# A helical minibinder on a bacterial DUF4259 protein

The surface covered by this binder is a patchwork of helices and loops, where aromatic and aliphatic side chains lie among acidic ones. It belongs to a bacterial DUF4259 domain-containing protein, and a 76-residue minibinder meets it with its first and third helices.

Target sequence: MGSWGMEALESDEGLDLINWVEEQLQDDSTFDAESIVQRLSQHEDLFGFQGDEEFLYDNNVISLVELIIQKAAGKKITSSKQIDQLDGYRLTSIFSKKLQGRLQTIDDTHEWIMLFEGRAREKAKAYLIEITDKLRVVKTTA

Starting binder: SYSHLSFAELIRQLSDALQSGDARTFFDVADFVRREHPGERALQGRLNFLEKAFVNAHGKSPEAARLYAEYLRRRA

Predicted complex (target, then binder):
């Protein structure tokens, strides 16, 4: 474990997202990134803005990308036995690039960056670069 | 004054106030959300996130600090 206390899945917001994803995947046998986003977007902008073609709030897209990276690598998802036990995995190349692009929009004007200042803010920016790079090499299925 | 706004519109108000540093608007809307939507878990969680960001970004302003203190007292 590195010194990365700002990892999205360890945040209160990240753990809340995981719990909600579990509720949406009760009957699914496949971890499907685009389907998850579609279902999240149906909640009155609680996970993202509506009407402005906004995707997800910064913290939610970061948490989703972390979850995708761990699932694609076959890593144990210690915070969710249900998600960990799914055998199926789906991530299209087009959707992966969309997520990469969305992560790249997160700069000093974004609320997620505003949570941090000084050295912590620089570490947060480096973390965004790191997870974008990791996402770029994750295996896509179509 | 805010009772006609949807959850999405309330979050937009908070986000816009965060971006502009408008502490009066931010804490007025935050107080409304705390009083009128206390059982809405996701909205409360989003407010918790935006409040942390606002305090971090603007909390050294004397006006923002005073309004935050007033807001906290109303929640007690």
């Amino acid at each position: 474990m590195g010194s990365w206390g700002m990892e999205a899945l360890e945040s209160d917001e990240g753990l809340d997202l995981i719990n909600w994803v579990e509720e949406q995947l009760q009957d699914d046998s496949t971890f499907d990134a685009e389907s998850i986003v579609q279902r999240l977007s149906q909640h009155e902008d609680l996970f993202g803005f509506q009407g402005d073609e906004e995707f997800l709030y910064d913290n939610n897209v970061i948490s989703l990308v972390e979850l995708i990276i761990q699932k694609a690598a076959g890593k144990k998802i210690t915070s969710s036995k249900q998600i960990d036990q799914l055998d199926g995995y789906r991530l299209t190349s087009i959707f992966s690039k969309k997520l990469q692009g969305r992560l790249q929009t997160i700069d000093d004007t974004h609320e997620w960056i505003m949570l941090f200042e000084g050295r912590a803010r620089e570490k947060a920016k480096a973390y965004l670069i790191e997870i974008t790079d990791k996402l770029r090499v994750v295996k896509t299925t179509a | 004054s805010y009772s006609h706004l949807s959850f999405a519109e309330l979050i937009r108000q908070l986000s816009d106030a965060l971006q502009s540093g408008d502490a009066r608007t931010f804490f007025d809307v935050a107080d409304f959300v705390r009083r009128e939507h206390p059982g809405e878990r996701a909205l409360q969680g989003r407010l918790n996130f935006l409040e942390k960001a606002f305090v971090n970004a603007h909390g050294k302003s004397p006006e923002a600090a005073r309004l935050y203190a007033e807001y906290l007292r109303r929640r007690a």

Every structure here, and every gain, loss or tie, is a computational estimate rather than a measurement. Each design applies two substitutions to the incumbent, the best binder so far, so their separate effects remain uncertain. Substitutions always refer to the binder.

## Helix 3 and the patch around target Met114

Ile11Phe + Asn56Ala ranks about level with the starting binder, which remains the incumbent. Originally, Ile11 in helix 1 lies against target Phe49 and Tyr57, while Asn56 in helix 3 hydrogen-bonds to the backbone of target Met114. Alanine cannot make that side-chain bond, but the variant's pose is too uncertain to explain the tie.

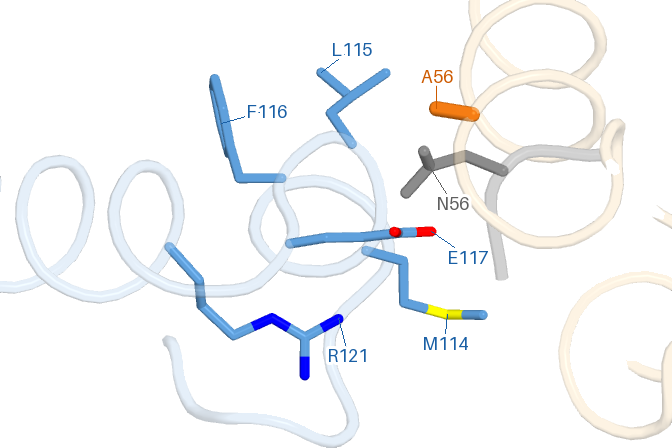
Asn56Ala near target Met114 and Leu115, with the old side chain gray, the new one orange and target residues blue. Here and below, any dashes link polar atoms that lie close in one sampled model; the text goes by what most predictions agree on, which may be fewer bonds.

With Asn56Met + Ala57Trp, predicted affinity decreases. Methionine gives up the amide of Asn56, and tryptophan puts a large ring where Ala57 sits against target Met114. Crowding is plausible, though no reliable pose is available to show it.

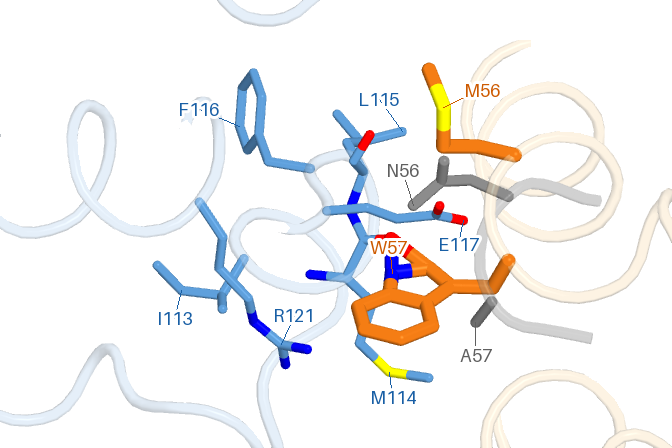
Asn56Met + Ala57Trp beside target Met114, Leu115 and Arg121.

## The region around target Glu111

Leu18Arg + Arg46Lys ranks lower. In the incumbent, Leu18 of helix 1 touches target Glu111 and Met114, and Arg46 of helix 3 rests on target Tyr57, hydrogen-bonds to Asn59 and pairs with Glu111. Lysine keeps the charge but lacks the flat, multiply bonding guanidinium group. The variant cannot be placed with confidence.

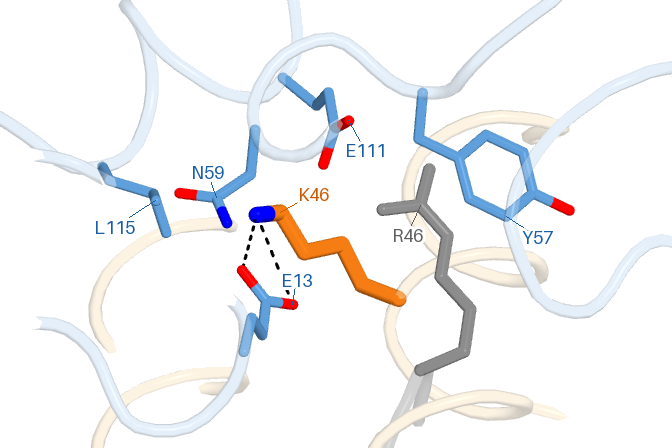
Arg46Lys among target Tyr57, Asn59 and Glu111.

Predicted affinity increases with Ser15Leu + Ala42Met, which becomes the incumbent. Ser15 in helix 1 only grazes target Phe49, whereas leucine packs against both Phe49 and Glu111. In helix 3, Ala42 scarcely reaches target Leu46, but methionine extends across Asp16, Leu46 and Phe47. The added nonpolar contact seems to outweigh the loss of the salt bridge from binder Arg46 to target Glu111.

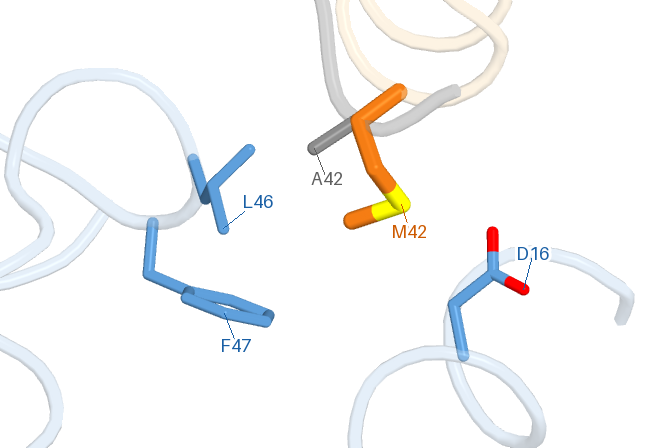
Ala42Met with target Asp16, Leu46 and Phe47.

Leu15Val + Lys52Arg makes predicted affinity fall. The shorter valine loses leucine's hold on target Phe49 and Glu111, while position 52 in helix 3 trades contact with target Leu115 for Met1. Position 15 appears to need reach as well as hydrophobicity.

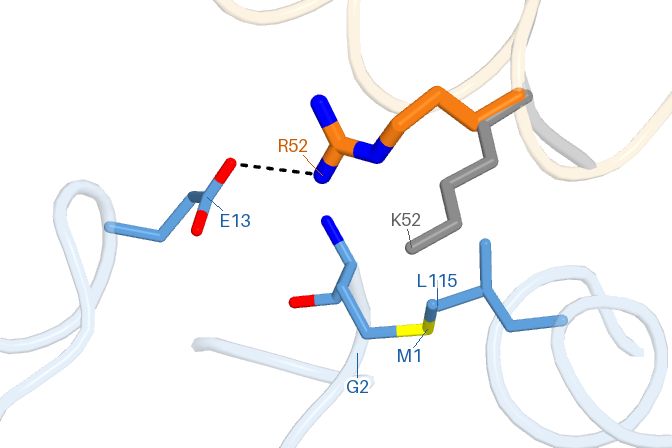
Lys52Arg near target Met1, Glu13 and Leu115.

Phe7Ile + Gln19Arg ranks higher and is carried forward. Both sites lie in helix 1. Gln19 merely leans on target Thr109, whereas arginine forms salt bridges with target Glu54 and Glu111. Isoleucine surrenders most of the contact Phe7 has with target Asp45 and Leu46, suggesting that the ring is dispensable.

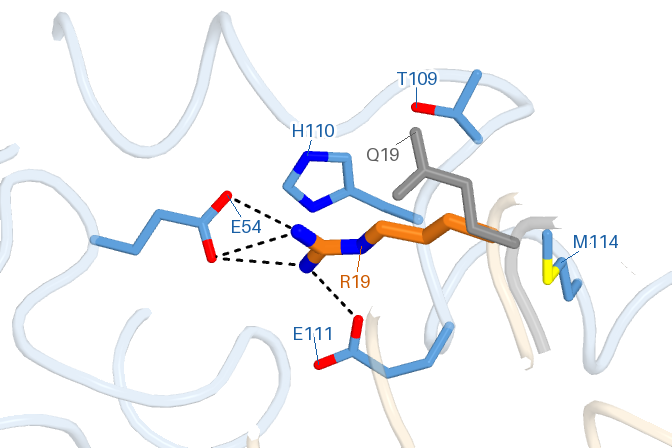
Gln19Arg with target Glu54, Thr109 and Glu111.

## Helix 1 and the loop bearing target Phe49

Predicted affinity decreases for Arg12His + Leu50Val. Histidine in helix 1 still touches target Phe49, but lacks the salt bridges Arg12 makes to target Asp52 and Glu54. In helix 3, valine loses the contact between Leu50 and target Glu111. Either shortening could account for the decline.

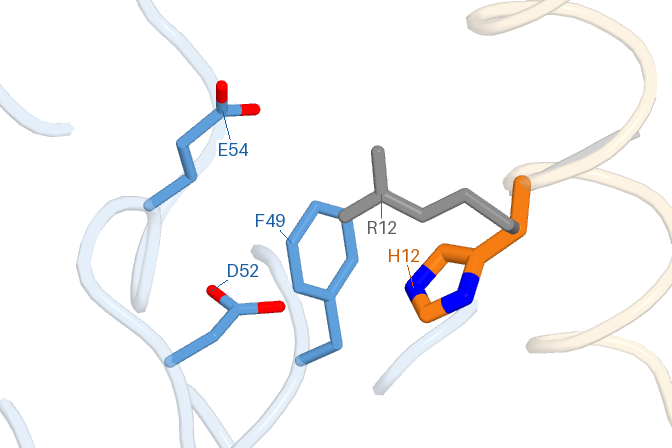
Arg12His beside target Phe49, Asp52 and Glu54.

Ile11Arg + Arg19Glu ranks far lower, and its pose is unresolved. One substitution puts a charge where Ile11 meets the rings of target Phe49 and Tyr57. The other places an acid where Arg19 pairs with target Glu54 and Glu111, making repulsion a likely contributor.

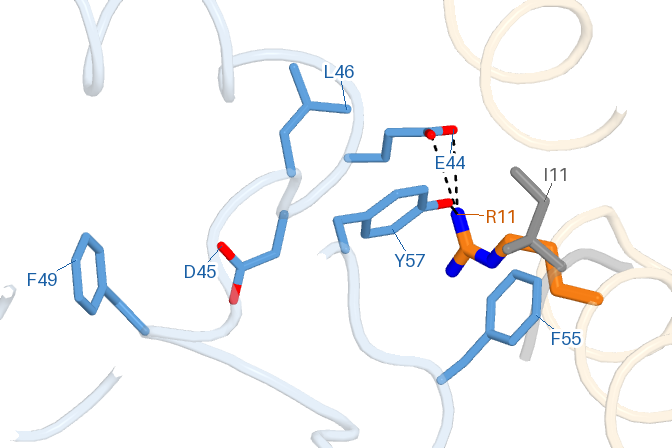
Ile11Arg near target Asp45, Phe49 and Tyr57.

For Ile11Met + Leu18Arg, predicted affinity falls sharply, again without a dependable pose. Flexible methionine replaces the branched side chain on target Phe49 and Tyr57, and arginine replaces the leucine on target Glu111 and Met114. Both designs containing Arg18 lose ground, hinting that nonpolar packing matters more here than a charge opposite the glutamate.

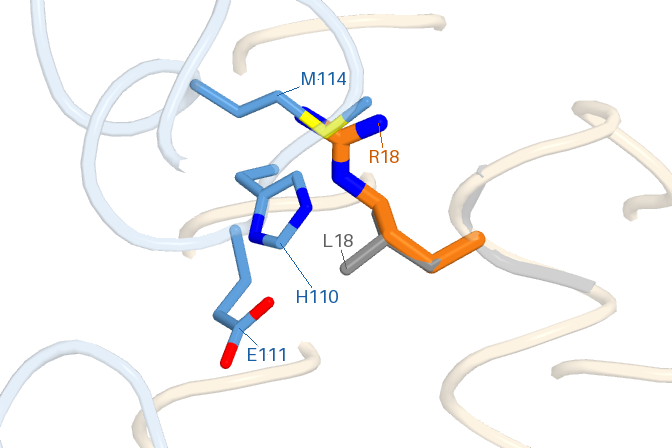
Leu18Arg near target Glu111 and Met114, with the variant laid onto the earlier design's pose.

## The two flanks and the middle of helix 3

Predicted affinity rises with Ile7Ala + Ala57Ser, the new incumbent. Ser57 keeps alanine's contact with target Met114 and adds hydrogen bonds to that residue's backbone and to target Arg121. A hydroxyl thus appears to satisfy nearby polar groups while adding little bulk. On the other flank, Ala7 settles against target Asp45, where Ile7 only brushes Leu46.

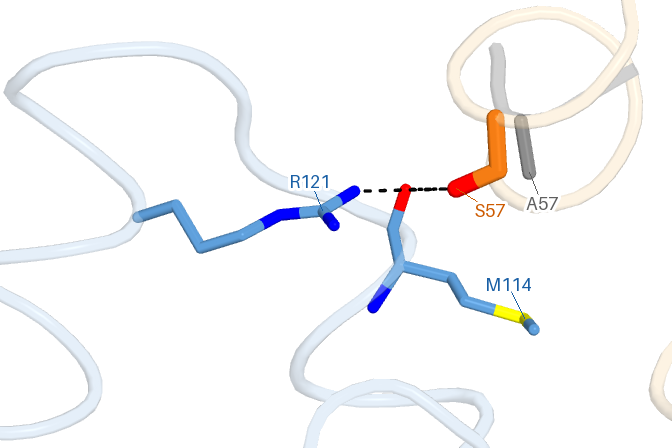
Ala57Ser with target Met114 and Arg121.

Arg46Met + Ala53Pro ranks much lower and yields no trustworthy pose. Methionine cannot reproduce the hydrogen bond from Arg46 to target Asn59. Proline, lacking a backbone amide hydrogen, may distort helix 3 just where Ala53 sits on target Met114 and Leu115.

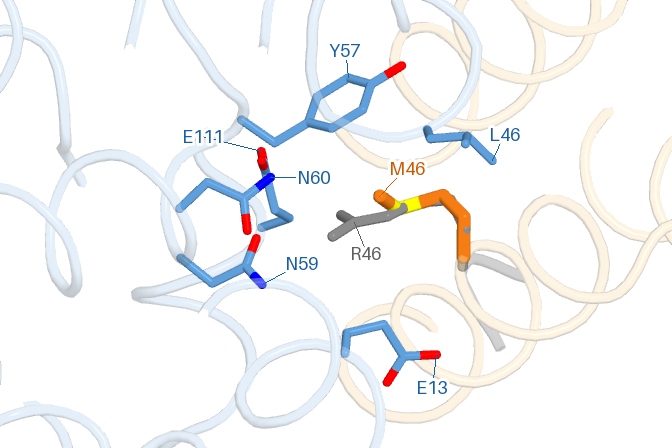
Arg46Met near target Tyr57, Asn59 and Glu111.

Gly45Ser + Ser61Arg leaves predicted affinity essentially unchanged, and the incumbent stays. Position 45 in helix 3 only skims target Glu13 with either residue, and position 61, in a loop, has no lasting target contact before or after. Their peripheral location probably explains the indifference.

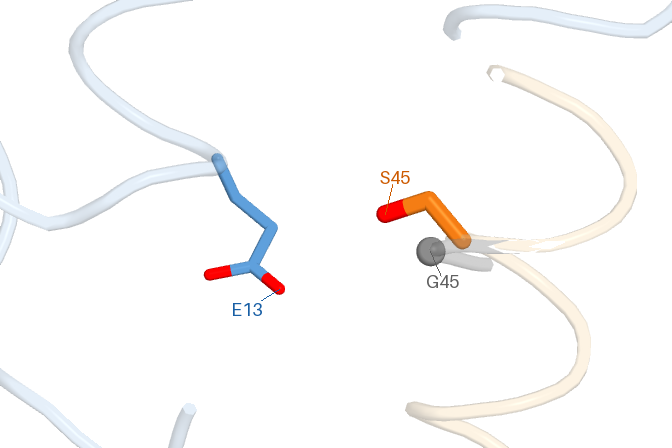
Gly45Ser beside target Glu13.

## The surface around target Asp16, Leu46 and Tyr57

A large decrease in predicted affinity follows Ile11Val + Met42Ala. Valine keeps target Tyr57 but loses the contact Ile11 now has with target Asp45. Alanine retains only target Leu46, giving up Asp16 and Phe47, and the salt bridge from binder Arg41 to target Asp16 also disappears. This reversal is consistent with Met42 contributing to the earlier gain, although Val11 may share the blame.

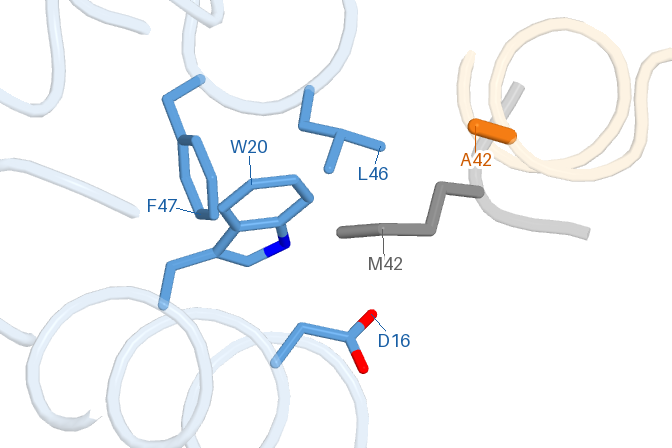
Met42Ala with target Asp16, Leu46 and Phe47.

Leu15Glu + Arg41Glu ranks far below the incumbent. Leu15 packs on target Phe49 and Glu111, and Arg41 in helix 3 pairs with target Asp16, so each new carboxylate would face an acid. Repulsion is a reasonable inference, though the variant's placement is uncertain.

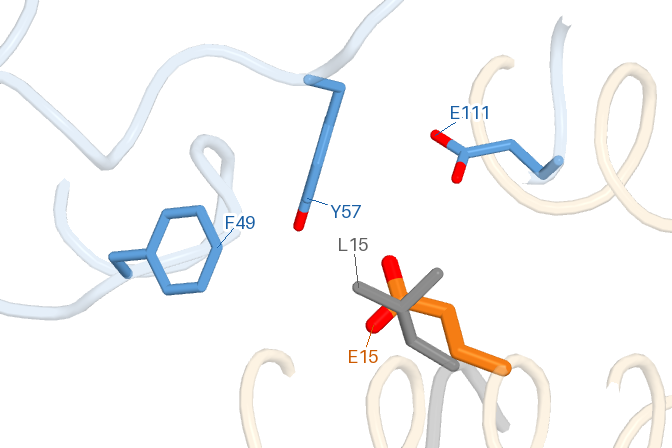
Leu15Glu among target Phe49, Tyr57 and Glu111.

With Arg12Ile + Arg46Glu, predicted affinity falls steeply and the binder shifts on the target. Isoleucine loses the salt bridge Arg12 makes in this incumbent to target Glu44, and hardly touches target Phe49. Glu46 still lies on target Tyr57, but drops the hydrogen bond to Asn59 and brings its charge close to Glu111. This acidic neighborhood seems to favor the arginines.

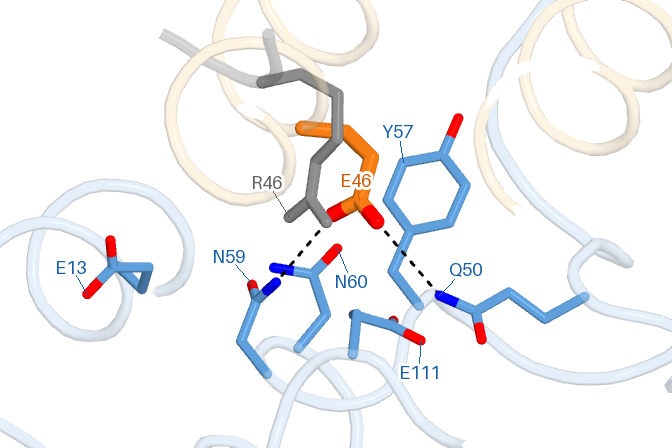
Arg46Glu with target Tyr57, Asn59 and Glu111.

## Along helix 3, from target Glu13 to Arg121

Ala53Val + Ser57Glu ranks much lower. Valine adds target Glu111 to alanine's contacts with Met114 and Leu115, while glutamate exchanges serine's hydrogen bonds for a salt bridge to target Arg121. Farther along the helix, binder Arg41 and Met42 lose target Asp16, and Met42 also loses Phe47. Extra bulk may be unseating the helix, at a cost the new contacts cannot repay.

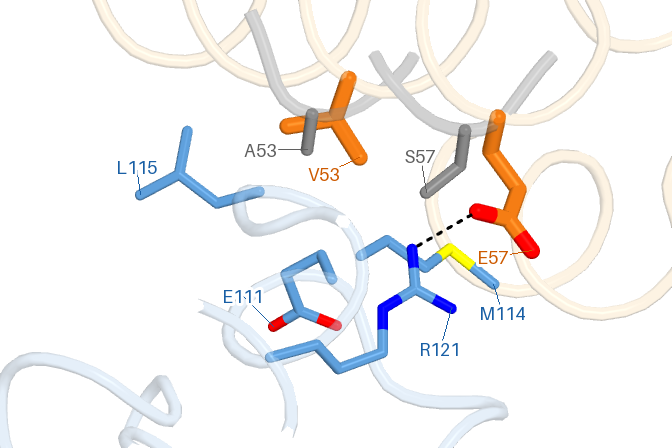
Ala53Val + Ser57Glu against target Glu111, Met114, Leu115 and Arg121.

Ile11Tyr + Phe49His produces no appreciable change in predicted affinity and is not retained. Tyrosine keeps target Tyr57 and trades Asp45 for Leu46. In helix 3, binder Phe49 covers target Asn59, Glu111, Trp112 and Leu115; histidine keeps only Leu115 of these but hydrogen-bonds to target Glu13. Gains and losses may roughly cancel.

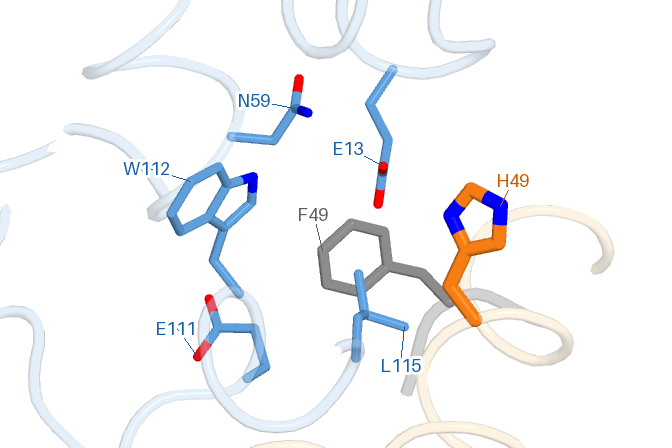
Phe49His among target Glu13, Asn59, Trp112 and Leu115.

Arg19Lys + Asn56Thr ranks higher and takes over as incumbent. Lysine gives up arginine's salt bridges to target Glu54 and Glu111 and only grazes Thr109. Threonine loses asparagine's hydrogen bonds to the backbone of target Met114 and Phe116, but nestles against Leu115, Phe116 and Glu117. That packing may help, although the contacts do not fully explain a gain made while shedding these polar interactions.

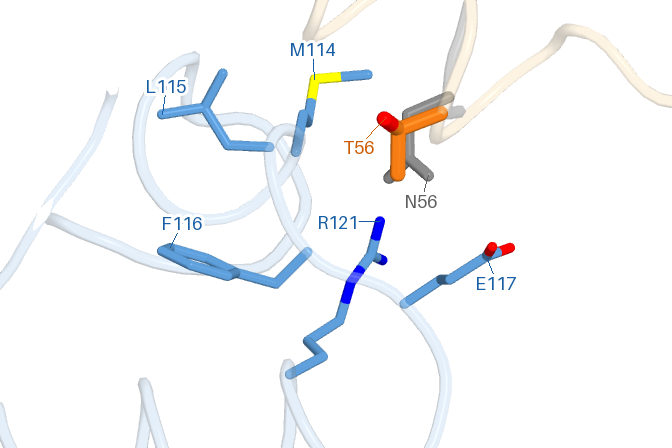
Asn56Thr beside target Met114, Leu115, Phe116 and Glu117.

Predicted affinity decreases greatly with Ile11Val + Ser57Phe. Valine again loses target Asp45. Phenylalanine lies against target Met114 and Arg121 but makes neither of serine's hydrogen bonds, and binder His58 loses its contact with Met114. Tryptophan, glutamate and phenylalanine at position 57 all occur in lower-ranking designs, suggesting limited room.

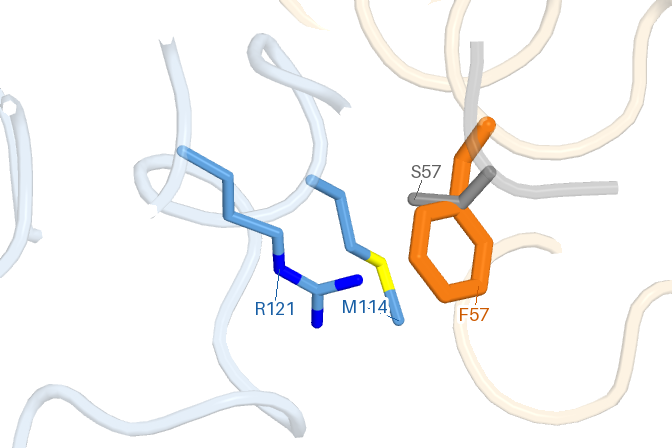
Ser57Phe with target Met114 and Arg121.

## The interface as a whole

The best design overall is the incumbent established by Arg19Lys + Asn56Thr. It ranks far above the starting binder, has a confidently predicted interface, and carries Phe7Ala + Ser15Leu + Gln19Lys + Ala42Met + Asn56Thr + Ala57Ser.

Final binder: SYSHLSAAELIRQLLDALKSGDARTFFDVADFVRREHPGERMLQGRLNFLEKAFVTSHGKSPEAARLYAEYLRRRA

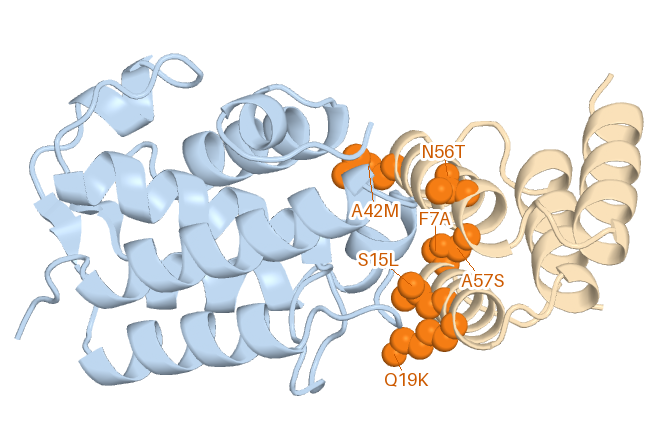
The final complex, with the target pale blue, the binder pale orange and side chains that differ from the start as orange spheres.

The predictions favor nonpolar side chains long enough to reach the target: Leu15 on target Phe49 and Glu111, Leu18 on Glu111 and Met114, Leu50 on Glu111, and Met42 across Asp16, Leu46 and Phe47. Binder Ile11 rests on target Tyr57, and binder Phe49 spans a broad patch including Trp112 and Leu115. Aromatic replacements at these two positions appear in designs that tie.

Around target Met114, the predictions favor compact residues: Ala53, Thr56 and a hydrogen-bonding Ser57. Arginine suits binder position 41, opposite target Asp16, position 46, on target Tyr57 and Asn59, and position 12, on target Phe49. Salt bridges from position 19 appear dispensable.

Within the limits of paired substitutions, the predictions argue against acids at binder positions 15, 19, 41 and 46, arginine at 11 or 18, shortened side chains at 11, 15, 42 and 50, proline or valine at 53, and bulk at 57.